The target is endonuclease NucS from Halocatena.

Target sequence: MTDQIRVYAGECTAEYDGPVDRTACGHVVALVKPDDTVLVHDRGGYSPAVWLTRATSVDIDHDGQPRITAVDGDQRLTVRFHHLDERGAYSVGIAGIPVGPSDTADRMGRYVRRRDSVVDVTTGDRYAIDRVATVLDRSCTCGLPLIRIDSTGVRCLDPRCGRSG

Starting minibinder sequence: QSYAEALEENADLIADALANVGDQEAFEAGVAILRLLRKIMSEEDFQQYLREVQEHLEPFNFEEVNIEYDEENGLRVDIRRR

Predicted complex (target, then binder):
Amino acid sequence: MTDQIRVYAGECTAEYDGPVDRTACGHVVALVKPDDTVLVHDRGGYSPAVWLTRATSVDIDHDGQPRITAVDGDQRLTVRFHHLDERGAYSVGIAGIPVGPSDTADRMGRYVRRRDSVVDVTTGDRYAIDRVATVLDRSCTCGLPLIRIDSTGVRCLDPRCGRSG
Amino acid sequence: QSYAEALEENADLIADALANVGDQEAFEAGVAILRLLRKIMSEEDFQQYLREVQEHLEPFNFEEVNIEYDEENGLRVDIRRR
Repeated sequence: MTDQIRVYAGECTAEYDGPVDRTACGHVVALVKPDDTVLVHDRGGYSPAVWLTRATSVDIDHDGQPRITAVDGDQRLTVRFHHLDERGAYSVGIAGIPVGPSDTADRMGRYVRRRDSVVDVTTGDRYAIDRVATVLDRSCTCGLPLIRIDSTGVRCLDPRCGRSG
Repeated sequence: QSYAEALEENADLIADALANVGDQEAFEAGVAILRLLRKIMSEEDFQQYLREVQEHLEPFNFEEVNIEYDEENGLRVDIRRR
């Protein structure tokens, strides 16, 4: 899977089939995030007209005009372009220093340290931490990285885990 | 998916790209996507969208976050690290 945001702008028919059906027709900007979230903006407002977050599968057929099909259970979002004005693919990341236990296969790590926080780049979850805290290369039993604040001991990154107090 | 979740997802893509101030390509991607969205949104809706993006940048705790748009000067993005 890619670490890219893919963007398509043009004349489109987009159909979301789920608990409440939604459609968008006309000039849109469609965005496909690395986590397989698909967002479709039209001229009707600042929020997406149709969307499907964290789909279990996304297929983009580039034979001719692009067609995006996103599926998650009984939900389906189909985005068909009739005329494509612009297309882009952008490699993006979350600013900061990779920290925590490294995945030997990936080397990039799942967590990114900022001055006062750690972000899980897979989920987008954000954890506030003390500036002096060190993120260790070991995991809590819950799966999150452990941290050390000064000399006071080792705690889970998530203060709700019960090992932090 | 709730409307609240859709709004959250709405701006997080752009905010994540813009937060990569040390990666010029990722930062420029965020700006490019905003320019595309401006082409389809009204000015009022675009200003609201920029506020949403700015809120998504708050957890990164940057020294300064300026994201501004007006018709005369266009889109201007300035984000400074601490």

All structures and binding outcomes described here are computed predictions, and nothing has been measured.

## Step 1: Positions 20 and 49

Substituting Asn20Thr + Tyr49Ile in the binder weakens the modelled interaction. In the starting binder, loop residue Asn20 only grazes target Gly93, Ile94 and Ala95, while Tyr49 on helix 3 rests against target Tyr46. The variant cannot be placed reliably, so its contacts are unknown. Loss of an aromatic pairing is a plausible cause, but the two substitutions are not separated. The starting design remains the parent sequence.

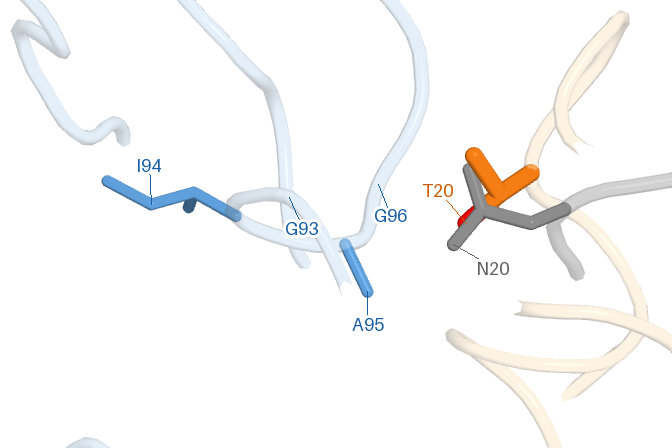
Asn20Thr near target Gly93, Ile94 and Ala95, with the old side chain in gray, the new one in orange and target residues in blue. In every panel, a dashed line is a polar contact in that particular model; the description keeps to bonds found in a majority of the models.

## Step 2: Positions 16 and 32

With Asp16Asn + Ala32His, the design is more likely to bind, by the model. On binder helix 1, Asp16 has no consistent partner, whereas neutral Asn16 lies against target Ala95. On helix 2, Ala32 hardly reaches target Tyr90, but the longer, polar histidine hydrogen bonds to both Tyr90 and Glu86 on that strand. These bonds may explain the gain, although neither substitution is tested alone here. Both enter the parent sequence.

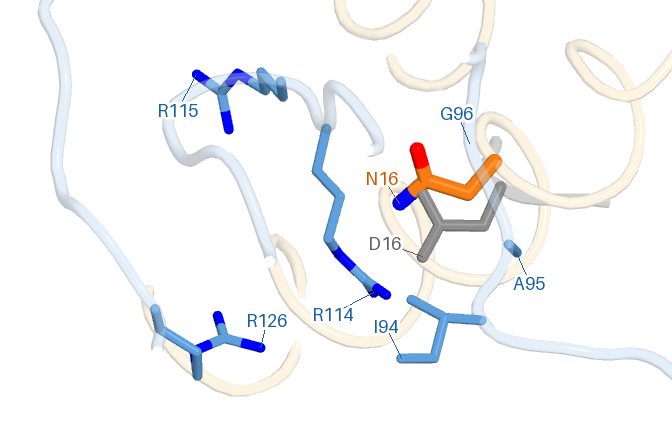
Asp16Asn with target Ile94, Ala95, Gly96, Arg114, Arg115 and Arg126.

## Step 3: Positions 10 and 13

Asn10Gln + Leu13Ser, both on binder helix 1, is inferior to the parent sequence by the score. Asn10 touches target Leu39 and hydrogen bonds to target His41, and Leu13 nestles against target Ile5, Leu31 and Lys33. No dependable binding mode emerges for the variant. Serine probably leaves that largely hydrophobic patch uncovered, and glutamine may be too long for the space beside His41. Neither is kept.

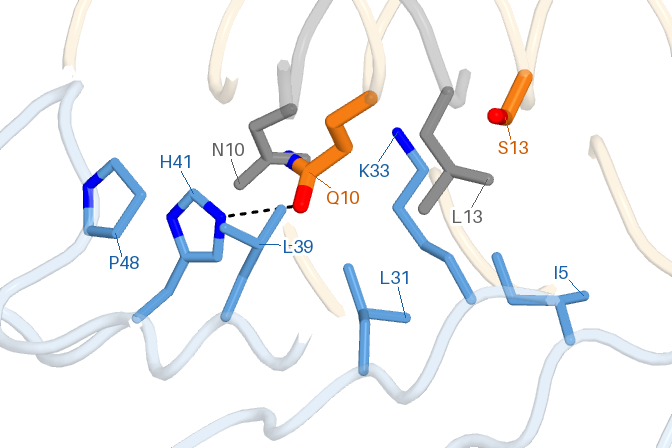
Asn10Gln + Leu13Ser with target Ile5, Leu31, Lys33, Leu39 and His41.

## Step 4: Positions 32 and 37

The modelled interaction gets much weaker with His32Gln + Leu37Val, and the pair is dropped. In the parent sequence, helix 2 uses His32 to hydrogen bond with target Glu86 and Tyr90, and Leu37 to cover target Val29 and His41. The variant's placement is uncertain. Valine is shorter than leucine and less suited to a helix, and glutamine may not reproduce the histidine ring's bonding geometry, so either could be responsible.

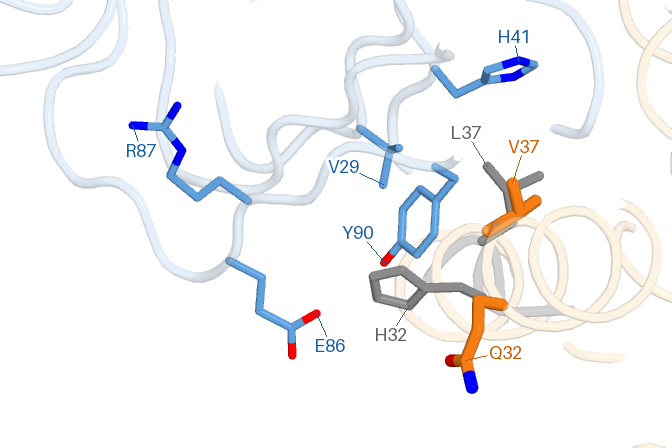
His32Gln + Leu37Val with target Val29, His41, Glu86 and Tyr90.

## Step 5: Positions 3 and 9

Tyr3Met + Glu9Val makes binding less likely, by the model. On binder helix 1, Tyr3 contacts target Arg22 and Trp51; methionine keeps Trp51 and trades Arg22 for Ser47. Binder Glu9 forms a salt bridge with target Lys33, though it also sits near the like charge of target Asp35. Valine still touches Lys33 and makes a backbone hydrogen bond to it, but cannot pair with its charge. That loss may outweigh any relief from repulsion, though methionine could also contribute. The parent sequence stands.

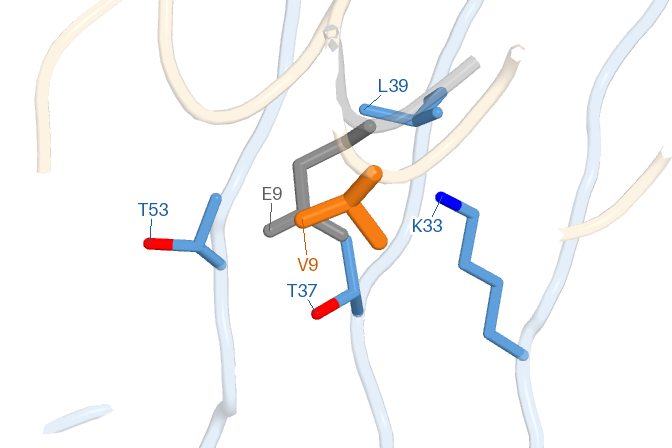
Glu9Val with target Lys33, Thr37, Leu39 and Thr53.

## Step 6: Positions 26 and 41

Ala26Asp + Met41Gln is far inferior by the score and is not carried forward. Binder Ala26, on helix 2, meets target Val92, and Met41, in the following loop, leans on target Tyr46. Both substitutions put polar groups where nonpolar side chains make the contact, which would be costly if they were shielded from water. This remains an inference, because the model finds no convincing arrangement for the variant complex.

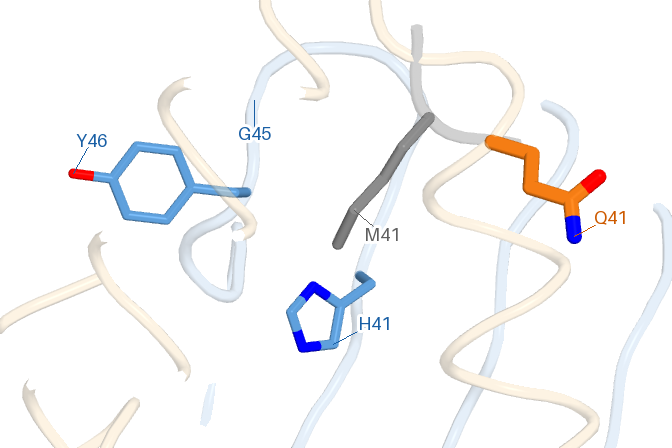
Met41Gln, with the variant overlaid on the parent's pose, beside target His41, Gly45 and Tyr46.

## Step 7: Positions 25 and 56

After Glu25Gly + His56Arg, the modelled interaction is weaker. Glu25 on binder helix 2 lies against target Tyr90 and Ser91 and hydrogen bonds to the Ser91 backbone; glycine only skims them. On helix 3, His56 brushes target Arg115, while arginine finds no lasting partner. The binder also shifts, losing contacts with target Trp51, Pro48 and Tyr46. A helix loosened by glycine or repulsion between the arginines could account for this. Both substitutions are discarded.

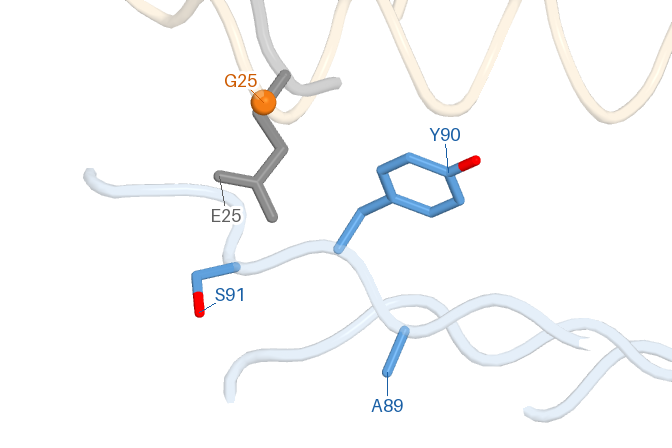
Glu25Gly beside target Ala89, Tyr90 and Ser91.

## Step 8: Positions 8 and 60

Glu8Lys + Phe60Leu leaves the design much less likely to bind, by the model. Glu8 on binder helix 1 forms a salt bridge with target Arg115, and Phe60 on helix 3 sits against target Ile97, Arg113 and Arg114. The variant has no trustworthy pose. Lysine plausibly suffers beside this arginine-rich loop, and leucine offers less surface than an aromatic ring, but their shares of the loss are unknown. The parent sequence is unchanged.

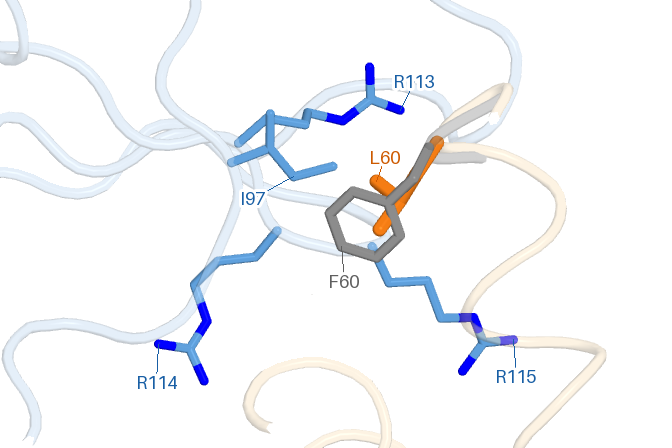
Phe60Leu, with the variant overlaid on the parent's pose, near target Ile97, Arg113, Arg114 and Arg115.

## Step 9: Positions 3 and 60

Tyr3Arg + Phe60Tyr is superior by the score. Binder Arg3 keeps the contact with target Trp51, exchanges target Arg22 for Ser47, and hydrogen bonds to the backbone of target Pro48. Arginine can do this double duty because it has a long stem and a tip rich in hydrogen bond donors. At binder position 60, the ring leaves target Ile97, Arg113 and Arg114 for Ala95 and Gly96. Either rearrangement could supply the benefit, and both substitutions join the parent sequence.

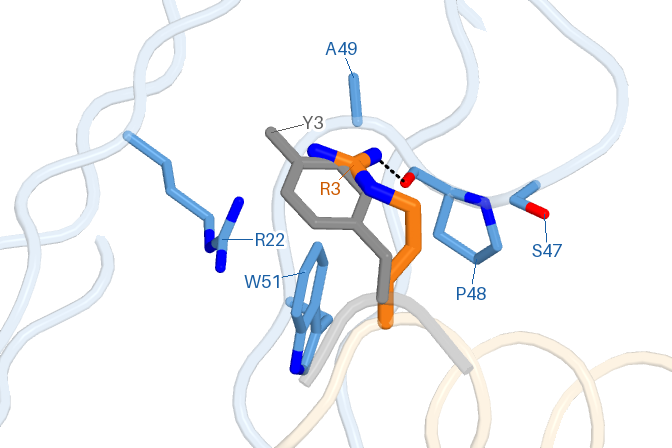
Tyr3Arg with target Arg22, Ser47, Pro48 and Trp51.

## Step 10: Positions 1 and 16

The modelled interaction with Gln1Asp + Asn16Glu is about as strong as before. The binder's terminal Gln1 hydrogen bonds to target Trp51 and Thr53, and its Asn16 touches target Arg114; neither acidic replacement holds a steady contact. A salt bridge appears between binder Asp12 and target Arg115. Either such gains compensate or the lost contacts matter little. The parent sequence keeps Gln1 and Asn16.

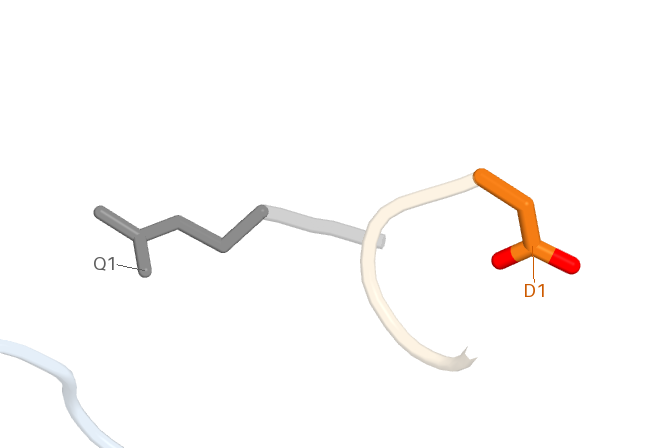
Gln1Asp, with the earlier binder overlaid on the new pose and no target residue near enough to draw.

## Step 11: Position 48

Gln48Arg alone lowers the likelihood of binding, by the model, and is set aside. Both side chains reach from binder helix 3 to target Tyr46, so the local contact does not explain the result. Elsewhere, binder Lys39 and Tyr49 gain contacts, while binder Glu9, Asn10 and Ile33 lose their packing against target Leu39, His41 and Val7, respectively. The cost may be indirect, through a poorer fit on the target's strands.

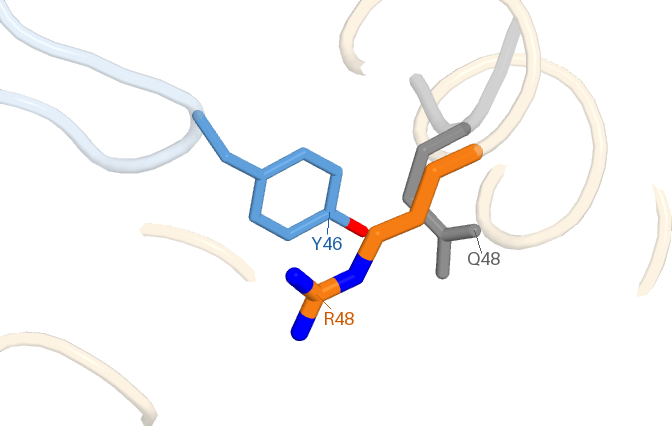
Gln48Arg beside target Tyr46.

## Step 12: Position 1

Gln1Met is roughly level with the parent sequence by the score. Methionine preserves the backbone hydrogen bond to target Trp51 and lies against Trp51 and Thr53, but gives up glutamine's hydrogen bonds to the latter. Together with the earlier aspartate variant, this suggests that the binder's first side chain has little influence. Gln1 stays.

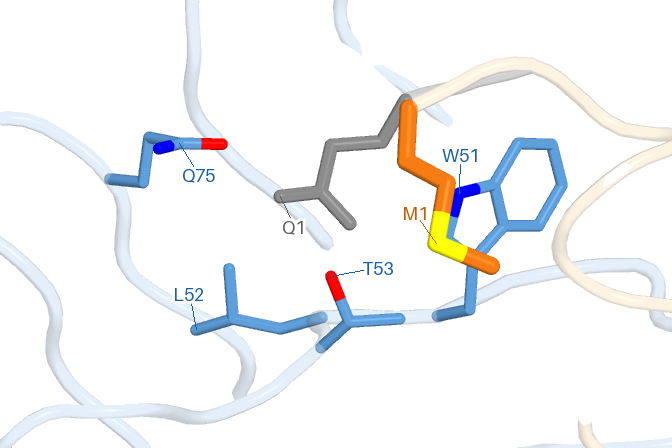
Gln1Met with target Trp51, Leu52, Thr53 and Gln75.

## Step 13: Position 10

With Asn10Ser, the modelled interaction gets much stronger. Serine retains the hydrogen bond to target His41 without asparagine's packing against target Leu39 and His41. Elsewhere, binder Asp12 gains a salt bridge with target Lys33, and binder Asn16 and Lys39 gain hydrogen bonds to target Gly93 and Arg43. Binder Glu25 releases target Ser91, and binder His32 loses its bond to target Tyr90.

The gain belongs to this single substitution. A smaller polar side chain may let helix 1 settle more comfortably, which would also fit the poorer result of the pair containing glutamine. Ser10 becomes part of the parent sequence.

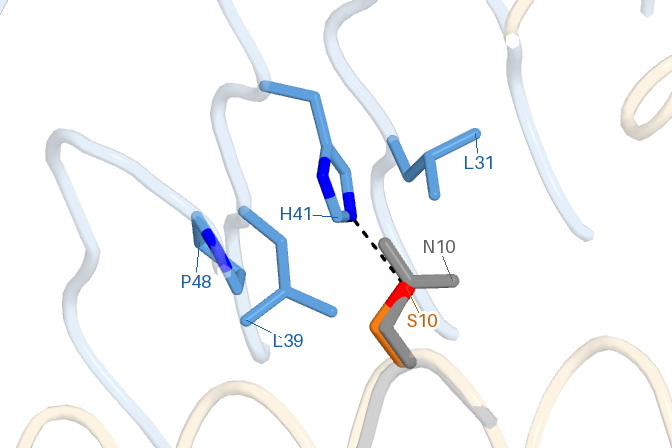
Asn10Ser with target Leu31, Leu39, His41 and Pro48.

## Step 14: Position 25

Glu25Gln leaves the design about as likely to bind, by the model. In the current parent sequence, this helix 2 glutamate no longer has a stable partner on the target, and glutamine finds none either. Its charge therefore seems dispensable in this setting. The substitution is not adopted.

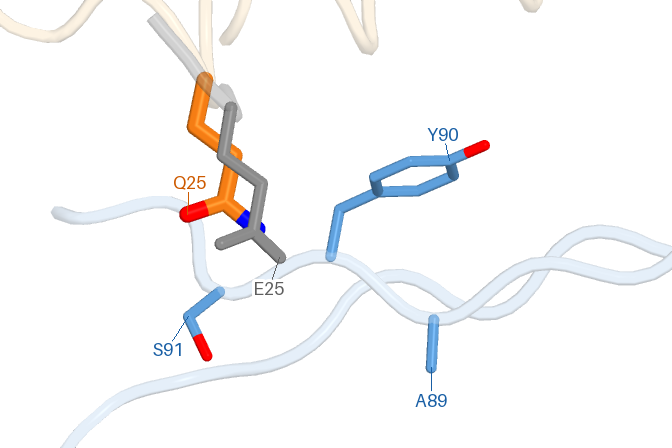
Glu25Gln near target Ala89, Tyr90 and Ser91.

## Step 15: Positions 7 and 40

Leu7Ala + Ile40Trp gives an inferior design by the score. On binder helix 1, alanine keeps leucine's contact with target Ser47 but falls short of target Tyr46. On helix 2, Ile40 fits among target His27, Val28, Val29, His41 and Asp42. Tryptophan holds only His27 of these, hydrogen bonding to it, and also touches target Arg43. Binder Leu13, His32 and Leu36 lose packing too. The indole may be too bulky for the site, although trimming Leu7 could also matter. Neither change is retained.

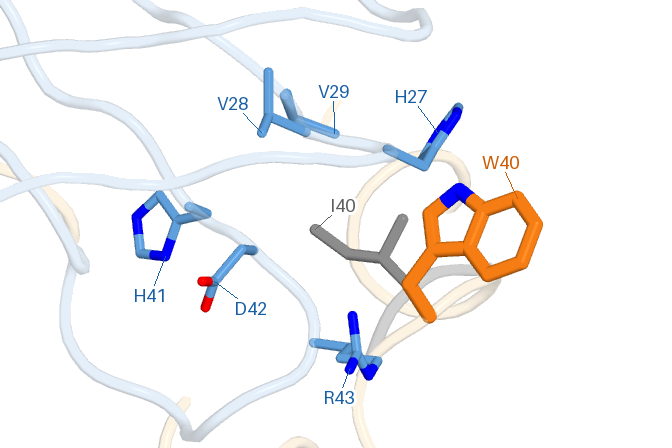
Ile40Trp with target His27, Val28, Val29, His41, Asp42 and Arg43.

## Step 16: Position 16

Asn16Asp, which restores the starting residue, makes no appreciable difference to the modelled interaction. Binder Asn16 hydrogen bonds to target Arg114 and the backbone of target Gly93 and Ala95, whereas aspartate makes only glancing contact with Ala95 and Arg114. Binder Glu25 and His32 pick up contacts with target Ser91 and Tyr90, perhaps compensating. The result hints that Ala32His drives the gain in step 2, though the surrounding sequence now differs. Asn16 remains.

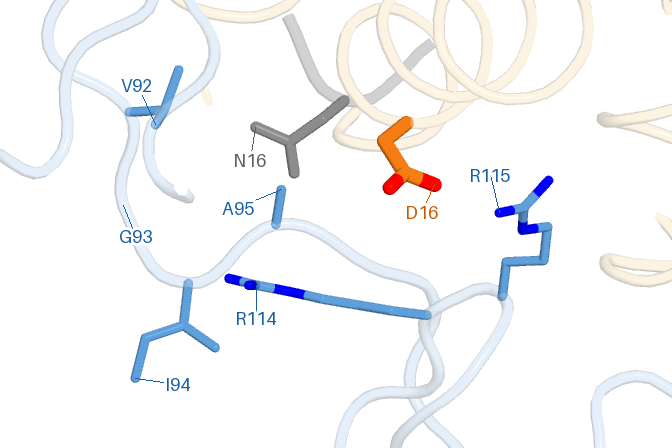
Asn16Asp with target Gly93, Ala95, Arg114 and Arg115.

## Step 17: Position 61

Asn61Asp is comparable to the parent sequence by the score. Asn61, in the binder loop after helix 3, only grazes target Ile97, and aspartate makes no persistent contact. So marginal a position probably has little to lose, and the parent sequence is left as it is.

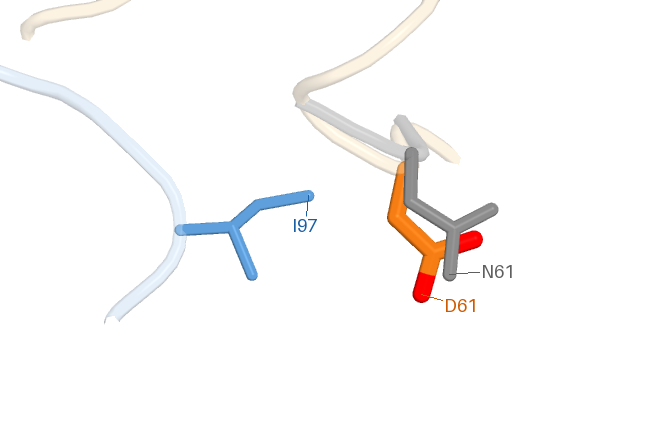
Asn61Asp near target Ile97.

## The resulting design and what the target favors

The best design overall comes from step 13 and carries Tyr3Arg + Asn10Ser + Asp16Asn + Ala32His + Phe60Tyr. By the model, it is far more likely to bind than the starting design, and its interface is predicted with confidence.

Final sequence: QSRAEALEESADLIANALANVGDQEAFEAGVHILRLLRKIMSEEDFQQYLREVQEHLEPYNFEEVNIEYDEENGLRVDIRRR

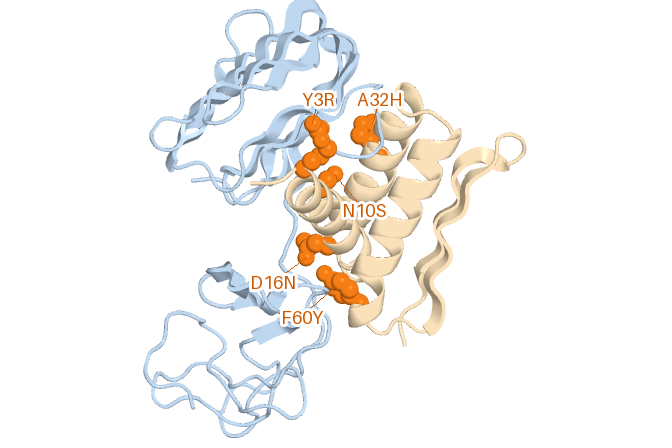
The whole final complex, with the target in pale blue, the binder in pale orange and side chains that differ from the start as orange spheres.

The predictions favor a hydrophobic binder face across the target's strands: Leu13 and Ile33 around target Leu31, and Leu37 and Ile40 over target Val29 and His41. Binder Leu7, Met41 and Gln48 flank this face at target Tyr46, and binder Ala26 meets target Val92. The clearest single preference is a small hydrogen bonding side chain, serine, at binder position 10 opposite target His41.

Around this core, the model favors acidic binder residues at positions 8 and 9, facing target Arg115 and Lys33, and histidine at 32, facing target Glu86. It also favors arginine at 3 by target Pro48 and Trp51, together with tyrosine at 60 by target Ala95 and Gly96. These preferences come from paired substitutions and are individually less certain. Binder positions 1, 16 and 61 tolerate the alternatives tried, and 25 accepts glutamine.

The predictions argue directly against arginine at binder position 48. More tentatively, they discourage shrinking the hydrophobic contacts or making them polar, lengthening residue 10, placing tryptophan at 40 or glycine at 25, and adding positive charge near target Arg115.